Q: How can a binder grip a largely helical surface where greasy side chains sit among acidic ones?

A: It has to cover the nonpolar groups without stranding charges away from water. That is the problem posed by this target, an antitoxin Xre/MbcA/ParS-like toxin-binding domain-containing protein from Rhodanobacteraceae, and the binder is a nanobody. Every structure and binding verdict here is computed, not measured.

Q: The target sequence is: MRRNNSVFAAVAQNLTRIDEIRKAAVAEAFSVLEQHDPEVADILLTQFGDRKRAASWMCASQRCLDGRTAYQALADGDIDGLWDLIAGDSVRDGISPDRV

The starting nanobody is: QVKLQQSGGGLVQPGGSLRLSCAASESLGSFRGAGWYRQAPGNQRELVATIFRNGKTIYADSVKGRFTISRDNAKNTVYLQMNNLEPGDTAVYYCNLRRRGYDGGSESYWGQGTQVTVSS

The two are predicted to dock like this:
């Protein structure tokens, strides 16, 4: 009985730690975006009205980018693909990605 | 090389209206989008409105329902219609055009700025 509690407690703690690390990385990445592509960052902040949602959206896998994140599209030099995605109004509806 | 010439603006009473214009020296079709930013004394520059090539618009919450961004491709001009102006709208307004740069990243062009003052 108590072995079930201790085993899943470690699983839960590890996943919580990984989630915390990811949240910090997501926030830090958005700071990099603000430095290097401030117009994209401004548009997303305005669209979502919430920094955490804008930052999370940049990290989501996007079907219109062939499964890439917005950061991967920027790394590939595909700013046009990113602007087309933002302009397609899917930004508000696509905050929860289908795949990762 | 790309020149943006702003016009409009000025002093207006609360509740009044103004239209800002931003004429580009190149076809608007060569850009992926246009925007209006504003900066009040002591504040950071903030996005007011943007319009994409496909016509989608995005507005700051503080101006929704009062401001309208538009464009006239024949005149290579972007507009900001500002209605029901409030003292909090007092700022220098900048137009912005953006397109893909030579290196695949973002390339931006800015107008000279236009003062809008809303005062009794």
């Amino acid at each position: 009985m108590r072995r079930n509690n201790s085993v899943f407690a470690a699983v839960a703690q590890n996943l919580t730690r990984i989630d915390e690390i990811r949240k910090a990385a997501v926030a830090e990445a958005f700071s990099v975006l603000e430095q290097h592509d401030p117009e994209v960052a401004d548009i997303l902040l305005t669209q979502f009205g919430d920094r955490k949602r804008a930052a999370s959206w940049m990290c989501a896998s996007q079907r219109c980018l062939d499964g890439r994140t917005a950061y991967q599209a920027l790394a590939d030099g595909d700013i046009d693909g990113l602007w087309d995605l933002i302009a397609g109004d899917s930004v508000r509806d696509g905050i929860s990605p289908d795949r990762v | 090389q790309v020149k943006l010439q702003q016009s409009g603006g000025g002093l207006v009473q609360p509740g009044g209206s103004l239209r800002l214009s931003c004429a580009a020296s190149e076809s608007l079709g060569s850009f992926r989008g246009a925007g209006w930013y504003r900066q009040a004394p002591g504040n950071q520059r903030e996005l007011v409105a943007t319009i994409f090539r496909n016509g989608k618009t995005i507005y700051a919450d503080s101006v929704k329902g009062r401001f309208t961004i538009s464009r006239d491709n024949a005149k290579n001009t972007v507009y900001l219609q500002m209605n029901n102006l409030e003292p909090g709208d007092t700022a220098v307004y900048y137009c912005n055009l953006r397109r893909r740069g030579y290196d695949g990243g973002s390339e931006s062009y800015w107008g000279q700025g236009t003062q809008v003052t809303v005062s009794s």

How are residues identified?

A: Numbering runs sequentially along each chain, with no antibody scheme. Substitutions are always in the nanobody, and the residues they touch belong to the target.

Q: The first variant changes Ile58 to Asn, Gly104 to Pro and Ser106 to Tyr. Ile58, in CDR2, rests against the target's Thr46 and Gln47, while the CDR3 pair only grazes the surface around Ile79. Can this be regarded as beneficial?

A: No, it is predicted to be highly detrimental. Asn58 keeps Gln47 but loses Thr46, Pro104 makes no lasting contact, and Tyr106 merely brushes Glu39 and Trp83. A polar amide may cover Thr46 poorly, though any of the substitutions could be responsible.

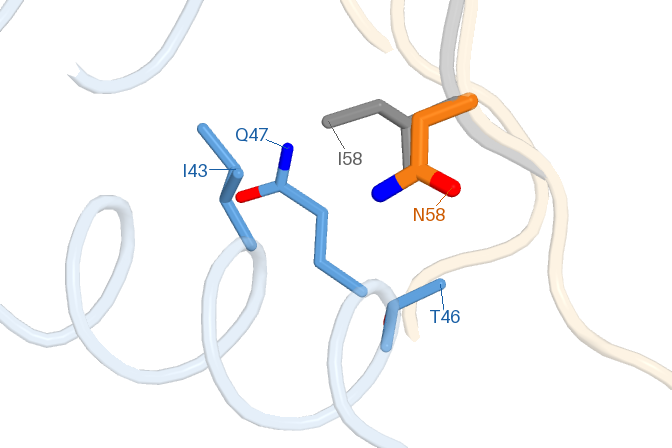
Ile58 to Asn beside Ile43, Thr46 and Gln47, with the old side chain gray, the new one orange and target residues blue. Throughout, dashed lines are the polar contacts of just the one model drawn; the text follows the consensus of the predictions, so the two can differ.

Q: Phe52, in CDR2, lies against the target's Ile43, Ile86 and Ala87. Can Phe52 to Gly, with Ile58 to Thr and Gly104 to Asp, out-bind the starting design?

A: No, it is predicted to fall far short. No reliable bound arrangement emerges. Deleting the ring plausibly leaves that nonpolar patch uncovered.

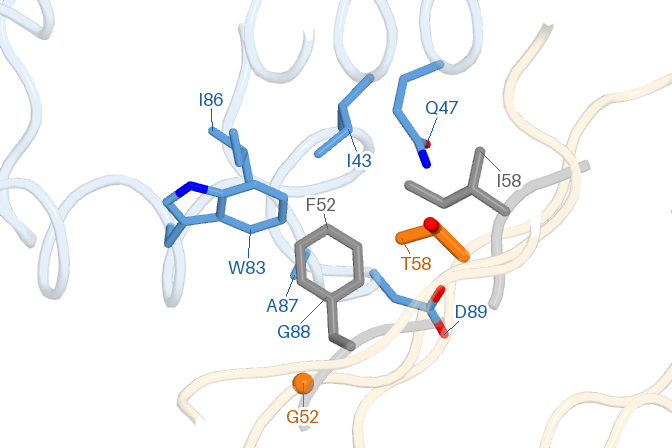
Phe52 to Gly and Ile58 to Thr, with target Ile43, Gln47, Ile86 and Ala87.

Q: In CDR3, Arg99 has no lasting partner and Gly105 skims the target's Ile79. Is Arg99 to Lys with Gly105 to Gln an upgrade?

A: No, it's a predicted downgrade. Neither new residue engages the target, and the nanobody's Arg32 loses its salt bridge to Asp84. The cause is unclear, though replacing glycine may restrict the loop.

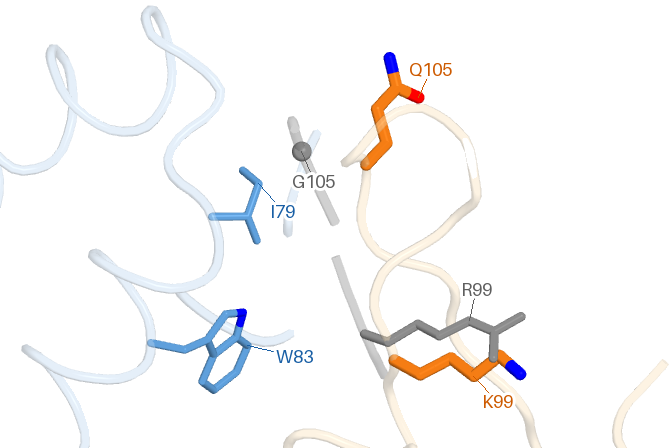
Arg99 to Lys and Gly105 to Gln, with target Ile79 and Trp83.

Q: Gly33, in CDR1, has no stable contact, and Arg98, in CDR3, leans on the target's Trp83. Can Gly33 to Ala with Arg98 to Ile be considered beneficial?

A: Yes, it is beneficial in the prediction, and becomes the current lead. The nanobody shifts, with both new residues against Trp83, Ile98 also meeting Glu39, and Ile58 reaching Ile43. Salt bridges to Asp84 and Asp89 disappear, which suggests that snug nonpolar cover for the tryptophan's indole ring outweighs them. The credit cannot be divided between the substitutions.

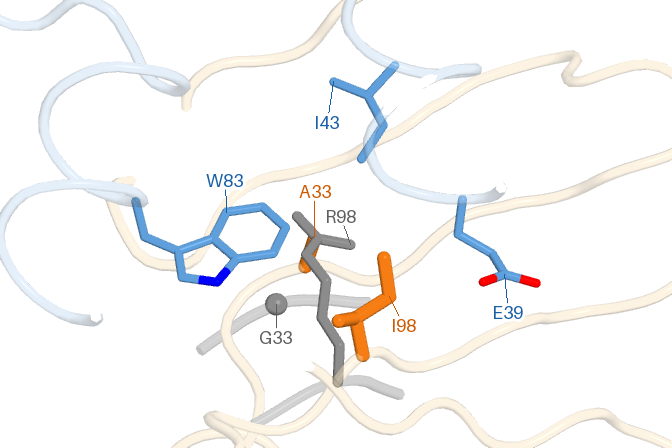
Gly33 to Ala and Arg98 to Ile, with target Glu39, Ile43 and Trp83.

Q: Ala33 now touches Trp83, Ile58 spans Ile43, Thr46 and Gln47, and CDR3's Arg100 grazes Ile79. Can Ala33 to Tyr, Ile58 to Leu and Arg100 to Pro out-bind the current lead?

A: No, the variant is computed to fall far short. Tyr33 adds Ile43 and Pro100 meets Ile79, but the nanobody moves, Phe52 loses its contact with Trp83, and Leu58 retains only Gln47. Tyrosine may crowd its neighbour, and leucine branches differently from isoleucine.

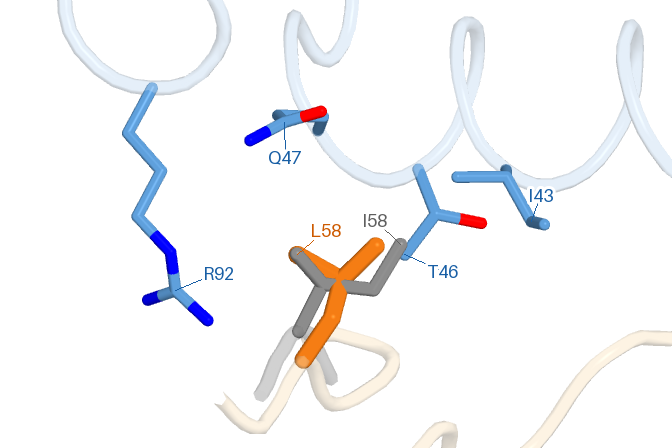
Ile58 to Leu, with target Ile43, Thr46 and Gln47.

Q: In the current lead, Phe52 contacts Ile43, Trp83, Ile86 and Ala87. Is Phe52 to Trp, with Arg100 to Tyr near Ile79, an upgrade?

A: No, it's a steep predicted downgrade, with no dependable placement on the target. The larger ring may not fit, although Tyr100 could also contribute.

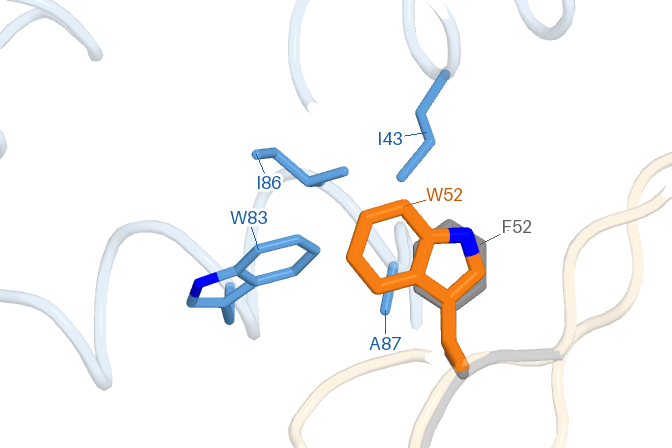
Phe52 to Trp, overlaid on the current lead's pose, with target Ile43, Trp83, Ile86 and Ala87.

Q: Next come Ala33 to Phe, Lys56 to Leu and Asn96 to Arg. The originals respectively touch Trp83, rest on Ala87 from CDR2, and skim Glu39 from CDR3. Can this count as beneficial?

A: No, it is expected to be severely detrimental. The complex is too uncertain to read contacts from, so crowding by Phe33 is only a guess.

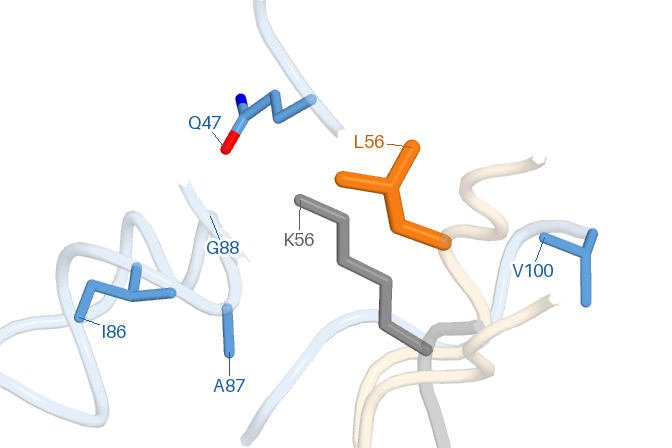
Lys56 to Leu, with target Gln47, Ile86, Ala87 and Gly88.

Q: Ser108, in CDR3, sits against the target's Glu39. Can Ser108 to Thr, with Ala33 to Tyr beside Trp83 and Arg100 to Asn beside Ile79, out-bind the current lead?

A: No, it falls far short in the prediction. Asn100 gains a hydrogen bond to Asp80, but Thr108 hardly reaches Glu39. As the nanobody shifts, Tyr33 meets Ile43 while Thr50 and Ile58 lose it, again suggesting that bulk at position 33 displaces CDR2.

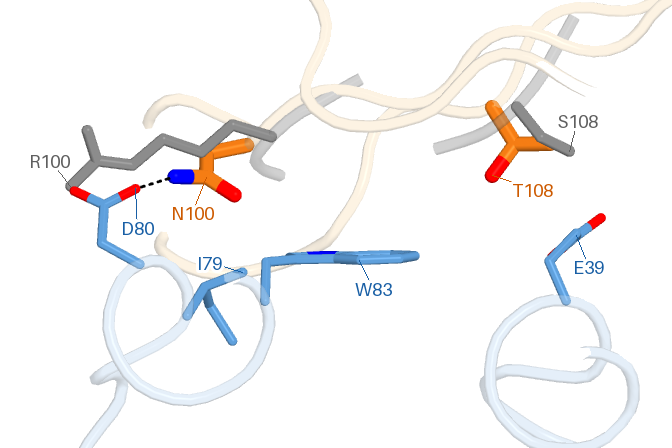
Arg100 to Asn and Ser108 to Thr, with target Glu39, Ile79, Asp80 and Trp83.

Q: Leu28 and Gly29, in CDR1, have no persistent target contact. Is Leu28 to Ile with Gly29 to Leu an upgrade?

A: No, it's a sideways move by prediction, and the current lead stays. Both replacements remain off the interface, which probably explains the indifference.

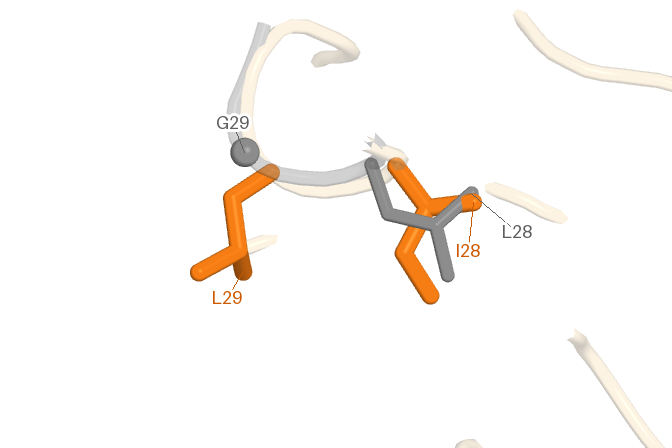
Leu28 to Ile and Gly29 to Leu, with no target residue near enough to draw.

Q: Phe31 in CDR1 also lacks a partner, and Ser106 just brushes the target's Asp37. Can Leu28 to Ile, Phe31 to Ile and Ser106 to Met be regarded as beneficial?

A: Yes, the set is predicted to be beneficial and becomes the current lead. Met106 settles against Val40, Ile79 and Trp83, and the nanobody shifts so that its Ser108 and Trp110 hydrogen-bond to Glu39. Flexible, nonpolar methionine suits that patch and is the likeliest contributor, though Ile28 and Ile31, still out of contact, could act indirectly.

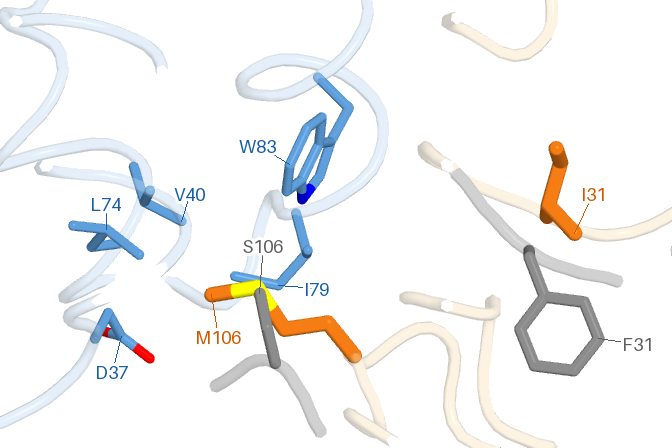
Ser106 to Met and Phe31 to Ile, with target Asp37, Val40, Leu74, Ile79 and Trp83.

Q: Ile98 contacts Glu39 and Trp83, Met106 covers its patch, and CDR3's Tyr102 has no regular partner. Can Ile98 to Arg, Tyr102 to Glu and Met106 to Ser out-bind the current lead?

A: No, it is modelled as falling short. Arg98 stays on Trp83 and forms salt bridges with Asp37 and Glu39, but Ser106 and Glu102 hold nothing, and Ser108 and Trp110 release Glu39. Charge pairing apparently fails to repay those losses.

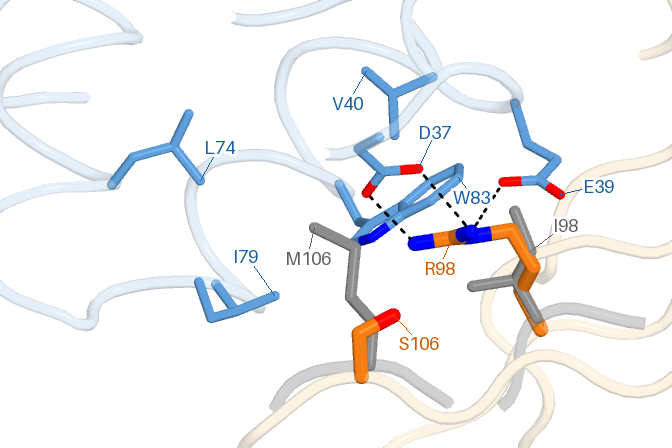
Ile98 to Arg and Met106 to Ser, with target Asp37, Glu39, Val40, Ile79 and Trp83.

Q: Phe52 and Ile58 share the target's Ile43, reaching toward Ala87 and Thr46 respectively. Is Phe52 to Ser with Ile58 to Val an upgrade?

A: No, it's a major computed downgrade, without a credible docked arrangement. Shrinking both probably removes too much of CDR2's nonpolar surface.

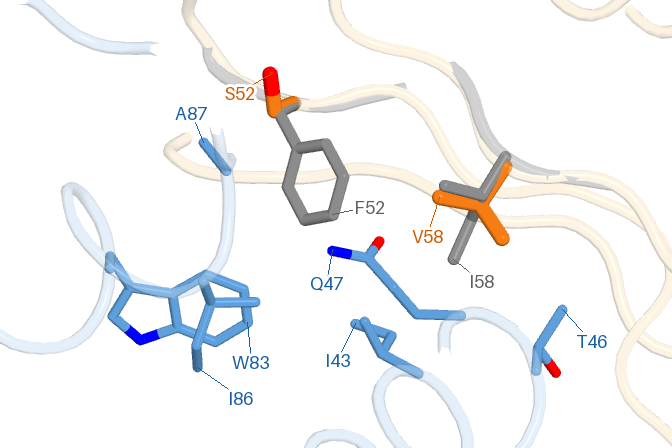
Phe52 to Ser and Ile58 to Val, overlaid on the current lead's pose, with target Ile43, Thr46, Trp83 and Ile86.

Q: Gly105 skims Ile79, and Met106 lies on Val40, Ile79 and Trp83. Can Gly105 to Glu with Met106 to Arg be called beneficial?

A: No, it is predicted to be detrimental. Glu105 finds no partner, and Arg106 trades the nonpolar patch for salt bridges with Asp37 and Glu39. Exposed charge pairs compete with water, so they may be worth less than the packing they replace.

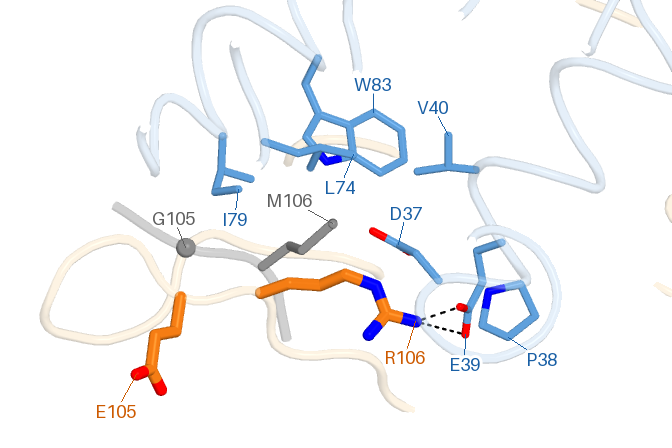
Gly105 to Glu and Met106 to Arg, with target Asp37, Glu39, Val40, Ile79 and Trp83.

Q: Ala33 and Met106 both touch the target's Trp83. Can Ala33 to Pro with Met106 to Ser out-bind the current lead?

A: No, it is expected to fall far short. Pro33 keeps Trp83 and adds Ile43, but Ser106 loses Val40 and only grazes Ile79 and Trp83. Serine seems too short for the patch, and proline may strain CDR1.

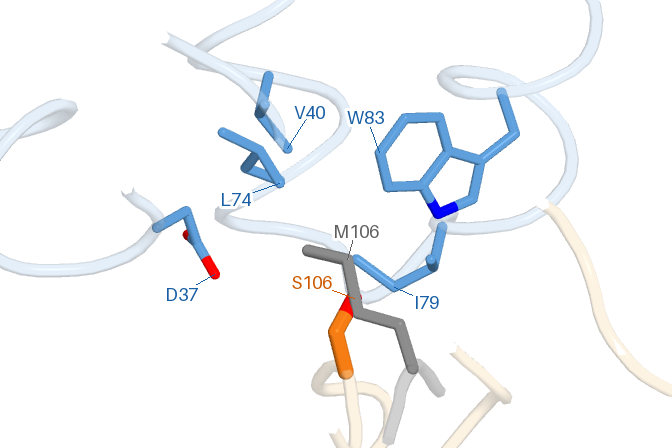
Met106 to Ser, with target Val40, Leu74, Ile79 and Trp83.

Q: Phe52 spans Ile43, Trp83, Ile86 and Ala87, while Ile98 meets Glu39 and Trp83. Is Phe52 to Leu with Ile98 to Ser an upgrade?

A: No, it's a predicted downgrade. Leu52 keeps only Ile86 and Ala87, Ser98 scarcely reaches Glu39, and Met106 also slips off Trp83. Leaving the indole less covered is the likely cost.

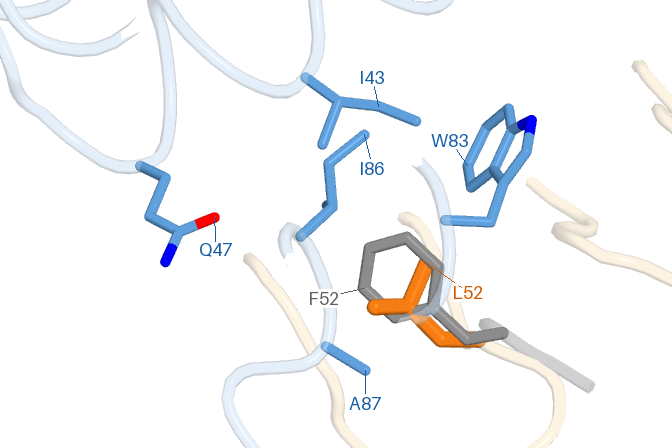
Phe52 to Leu, with target Ile43, Trp83, Ile86 and Ala87.

Q: Asn96 grazes the target's Glu39, which Ile98 touches along with Trp83. Can Asn96 to Asp with Ile98 to Leu be regarded as beneficial?

A: No, the prediction is that it is detrimental. Leu98 retains both partners, but Asp96 puts negative charge close to Glu39, and Arg32 and Met106 lose Ile79. Repulsion is plausible, though leucine's shape may also matter.

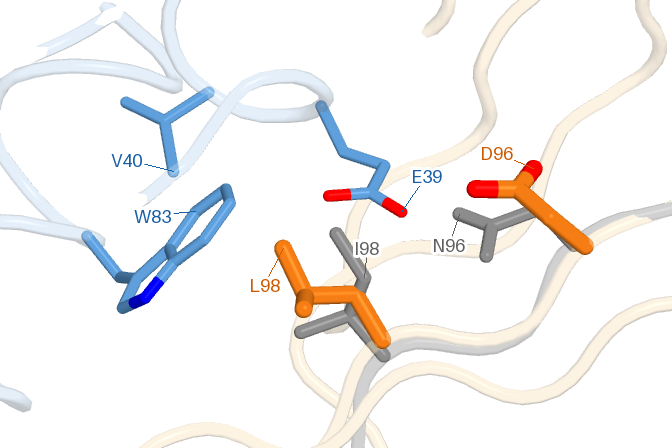
Asn96 to Asp and Ile98 to Leu, with target Glu39, Val40 and Trp83.

Q: Ala33 sits on Trp83, Lys56 now just brushes Ala87, and Gly104 skims Ile79 and Asp80. Can Ala33 to Leu, Lys56 to Arg and Gly104 to Asp out-bind the current lead?

A: No, it is computed to fall far short. Arg56 hydrogen-bonds to Ala87's backbone but nears the target's positive Arg92, and Asp104 only grazes Ile79. Leu33 reaches Ile43 while Thr50 and Phe52 lose it, so crowding and repulsion may both contribute.

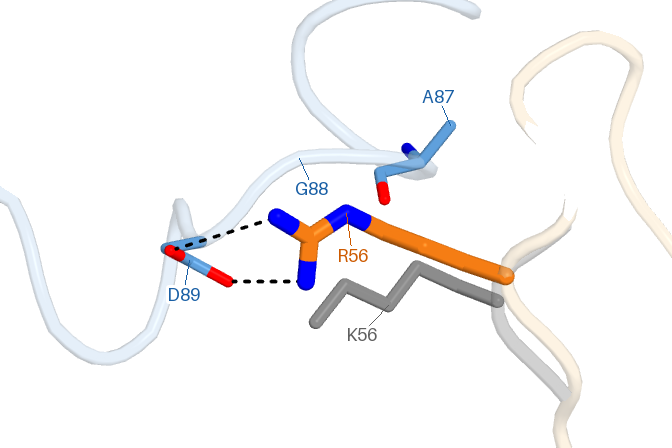
Lys56 to Arg, with target Ala87, Gly88 and Asp89.

Q: Ala33 and Ile98 flank Trp83, while Tyr102 holds nothing. Is Ala33 to Pro, with Ile98 to Ser and Tyr102 to Glu, an upgrade?

A: No, it's a downgrade in the model. Pro33 still touches Trp83, but Ser98 and Glu102 have no lasting contact, Phe52 loses Ile43, and Met106 loses Val40. Without isoleucine, the surrounding packing may loosen.

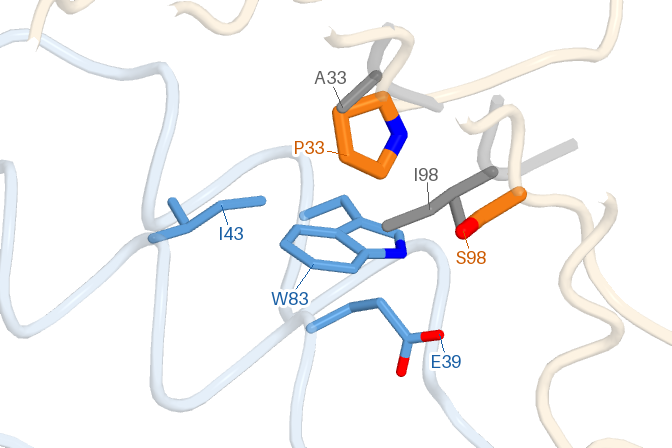
Ala33 to Pro and Ile98 to Ser, with target Glu39, Ile43 and Trp83.

Q: CDR2's Asn54 grazes Ala87, Ile58 covers Ile43, Thr46 and Gln47, and Met106 covers Val40, Ile79 and Trp83. Can Asn54 to Trp, Ile58 to Thr and Met106 to Ile be considered beneficial?

A: No, they are predicted to be strongly detrimental. Trp54 packs against Asp84 and hydrogen-bonds to it, but Thr58 keeps only Gln47 and Ile106 only Ile79. Branched isoleucine appears to lack methionine's reach.

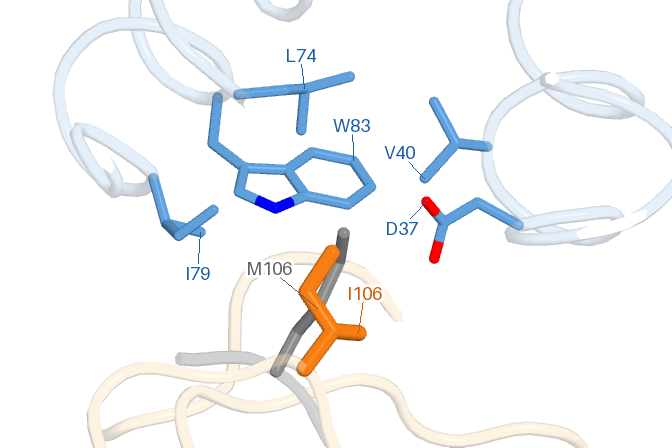
Met106 to Ile, with target Val40, Leu74, Ile79 and Trp83.

Q: Which design comes out best overall?

A: The one carrying Leu28 to Ile, Phe31 to Ile, Gly33 to Ala, Arg98 to Ile and Ser106 to Met. It is predicted to bind far better than the start, with a confidently modelled interface.

Its sequence is: QVKLQQSGGGLVQPGGSLRLSCAASESIGSIRAAGWYRQAPGNQRELVATIFRNGKTIYADSVKGRFTISRDNAKNTVYLQMNNLEPGDTAVYYCNLIRRGYDGGMESYWGQGTQVTVSS

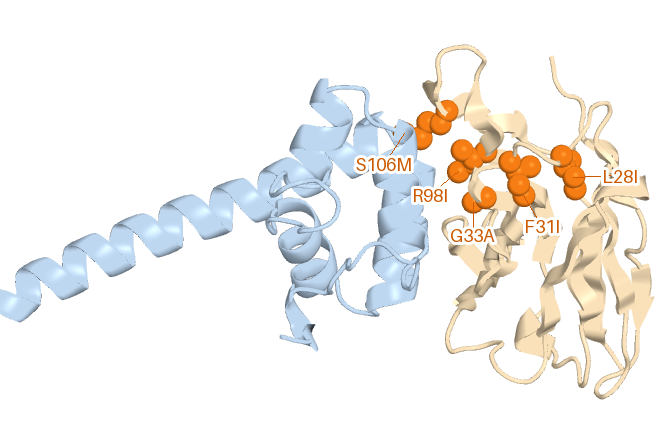
The final complex, with the target pale blue, the nanobody pale orange and side chains differing from the start as orange spheres.

Q: What does this target want from a binder?

A: The predictions favor close nonpolar packing around the target's Trp83 and Ile43. On the nanobody, that means a small alanine at 33, a phenyl ring at 52, isoleucine at 58 and 98, and a long, flexible methionine at 106 reaching Val40 and Ile79. Thr50 and the framework's Tyr37 and Leu47 extend the cover along the target's Asp42, Ile43 and Thr46. Polar partners complete the interface, with Arg32 and Arg100 pairing with Asp80, and Ser108 and Trp110 hydrogen-bonding to Glu39.

The predictions disfavor bulk or proline at 33, resizing Phe52, replacing Ile58, trading packing at 98 or 106 for salt bridges, and placing like charges near the target's Glu39 or Arg92. Because the substitutions come in groups, each single-position preference remains an inference.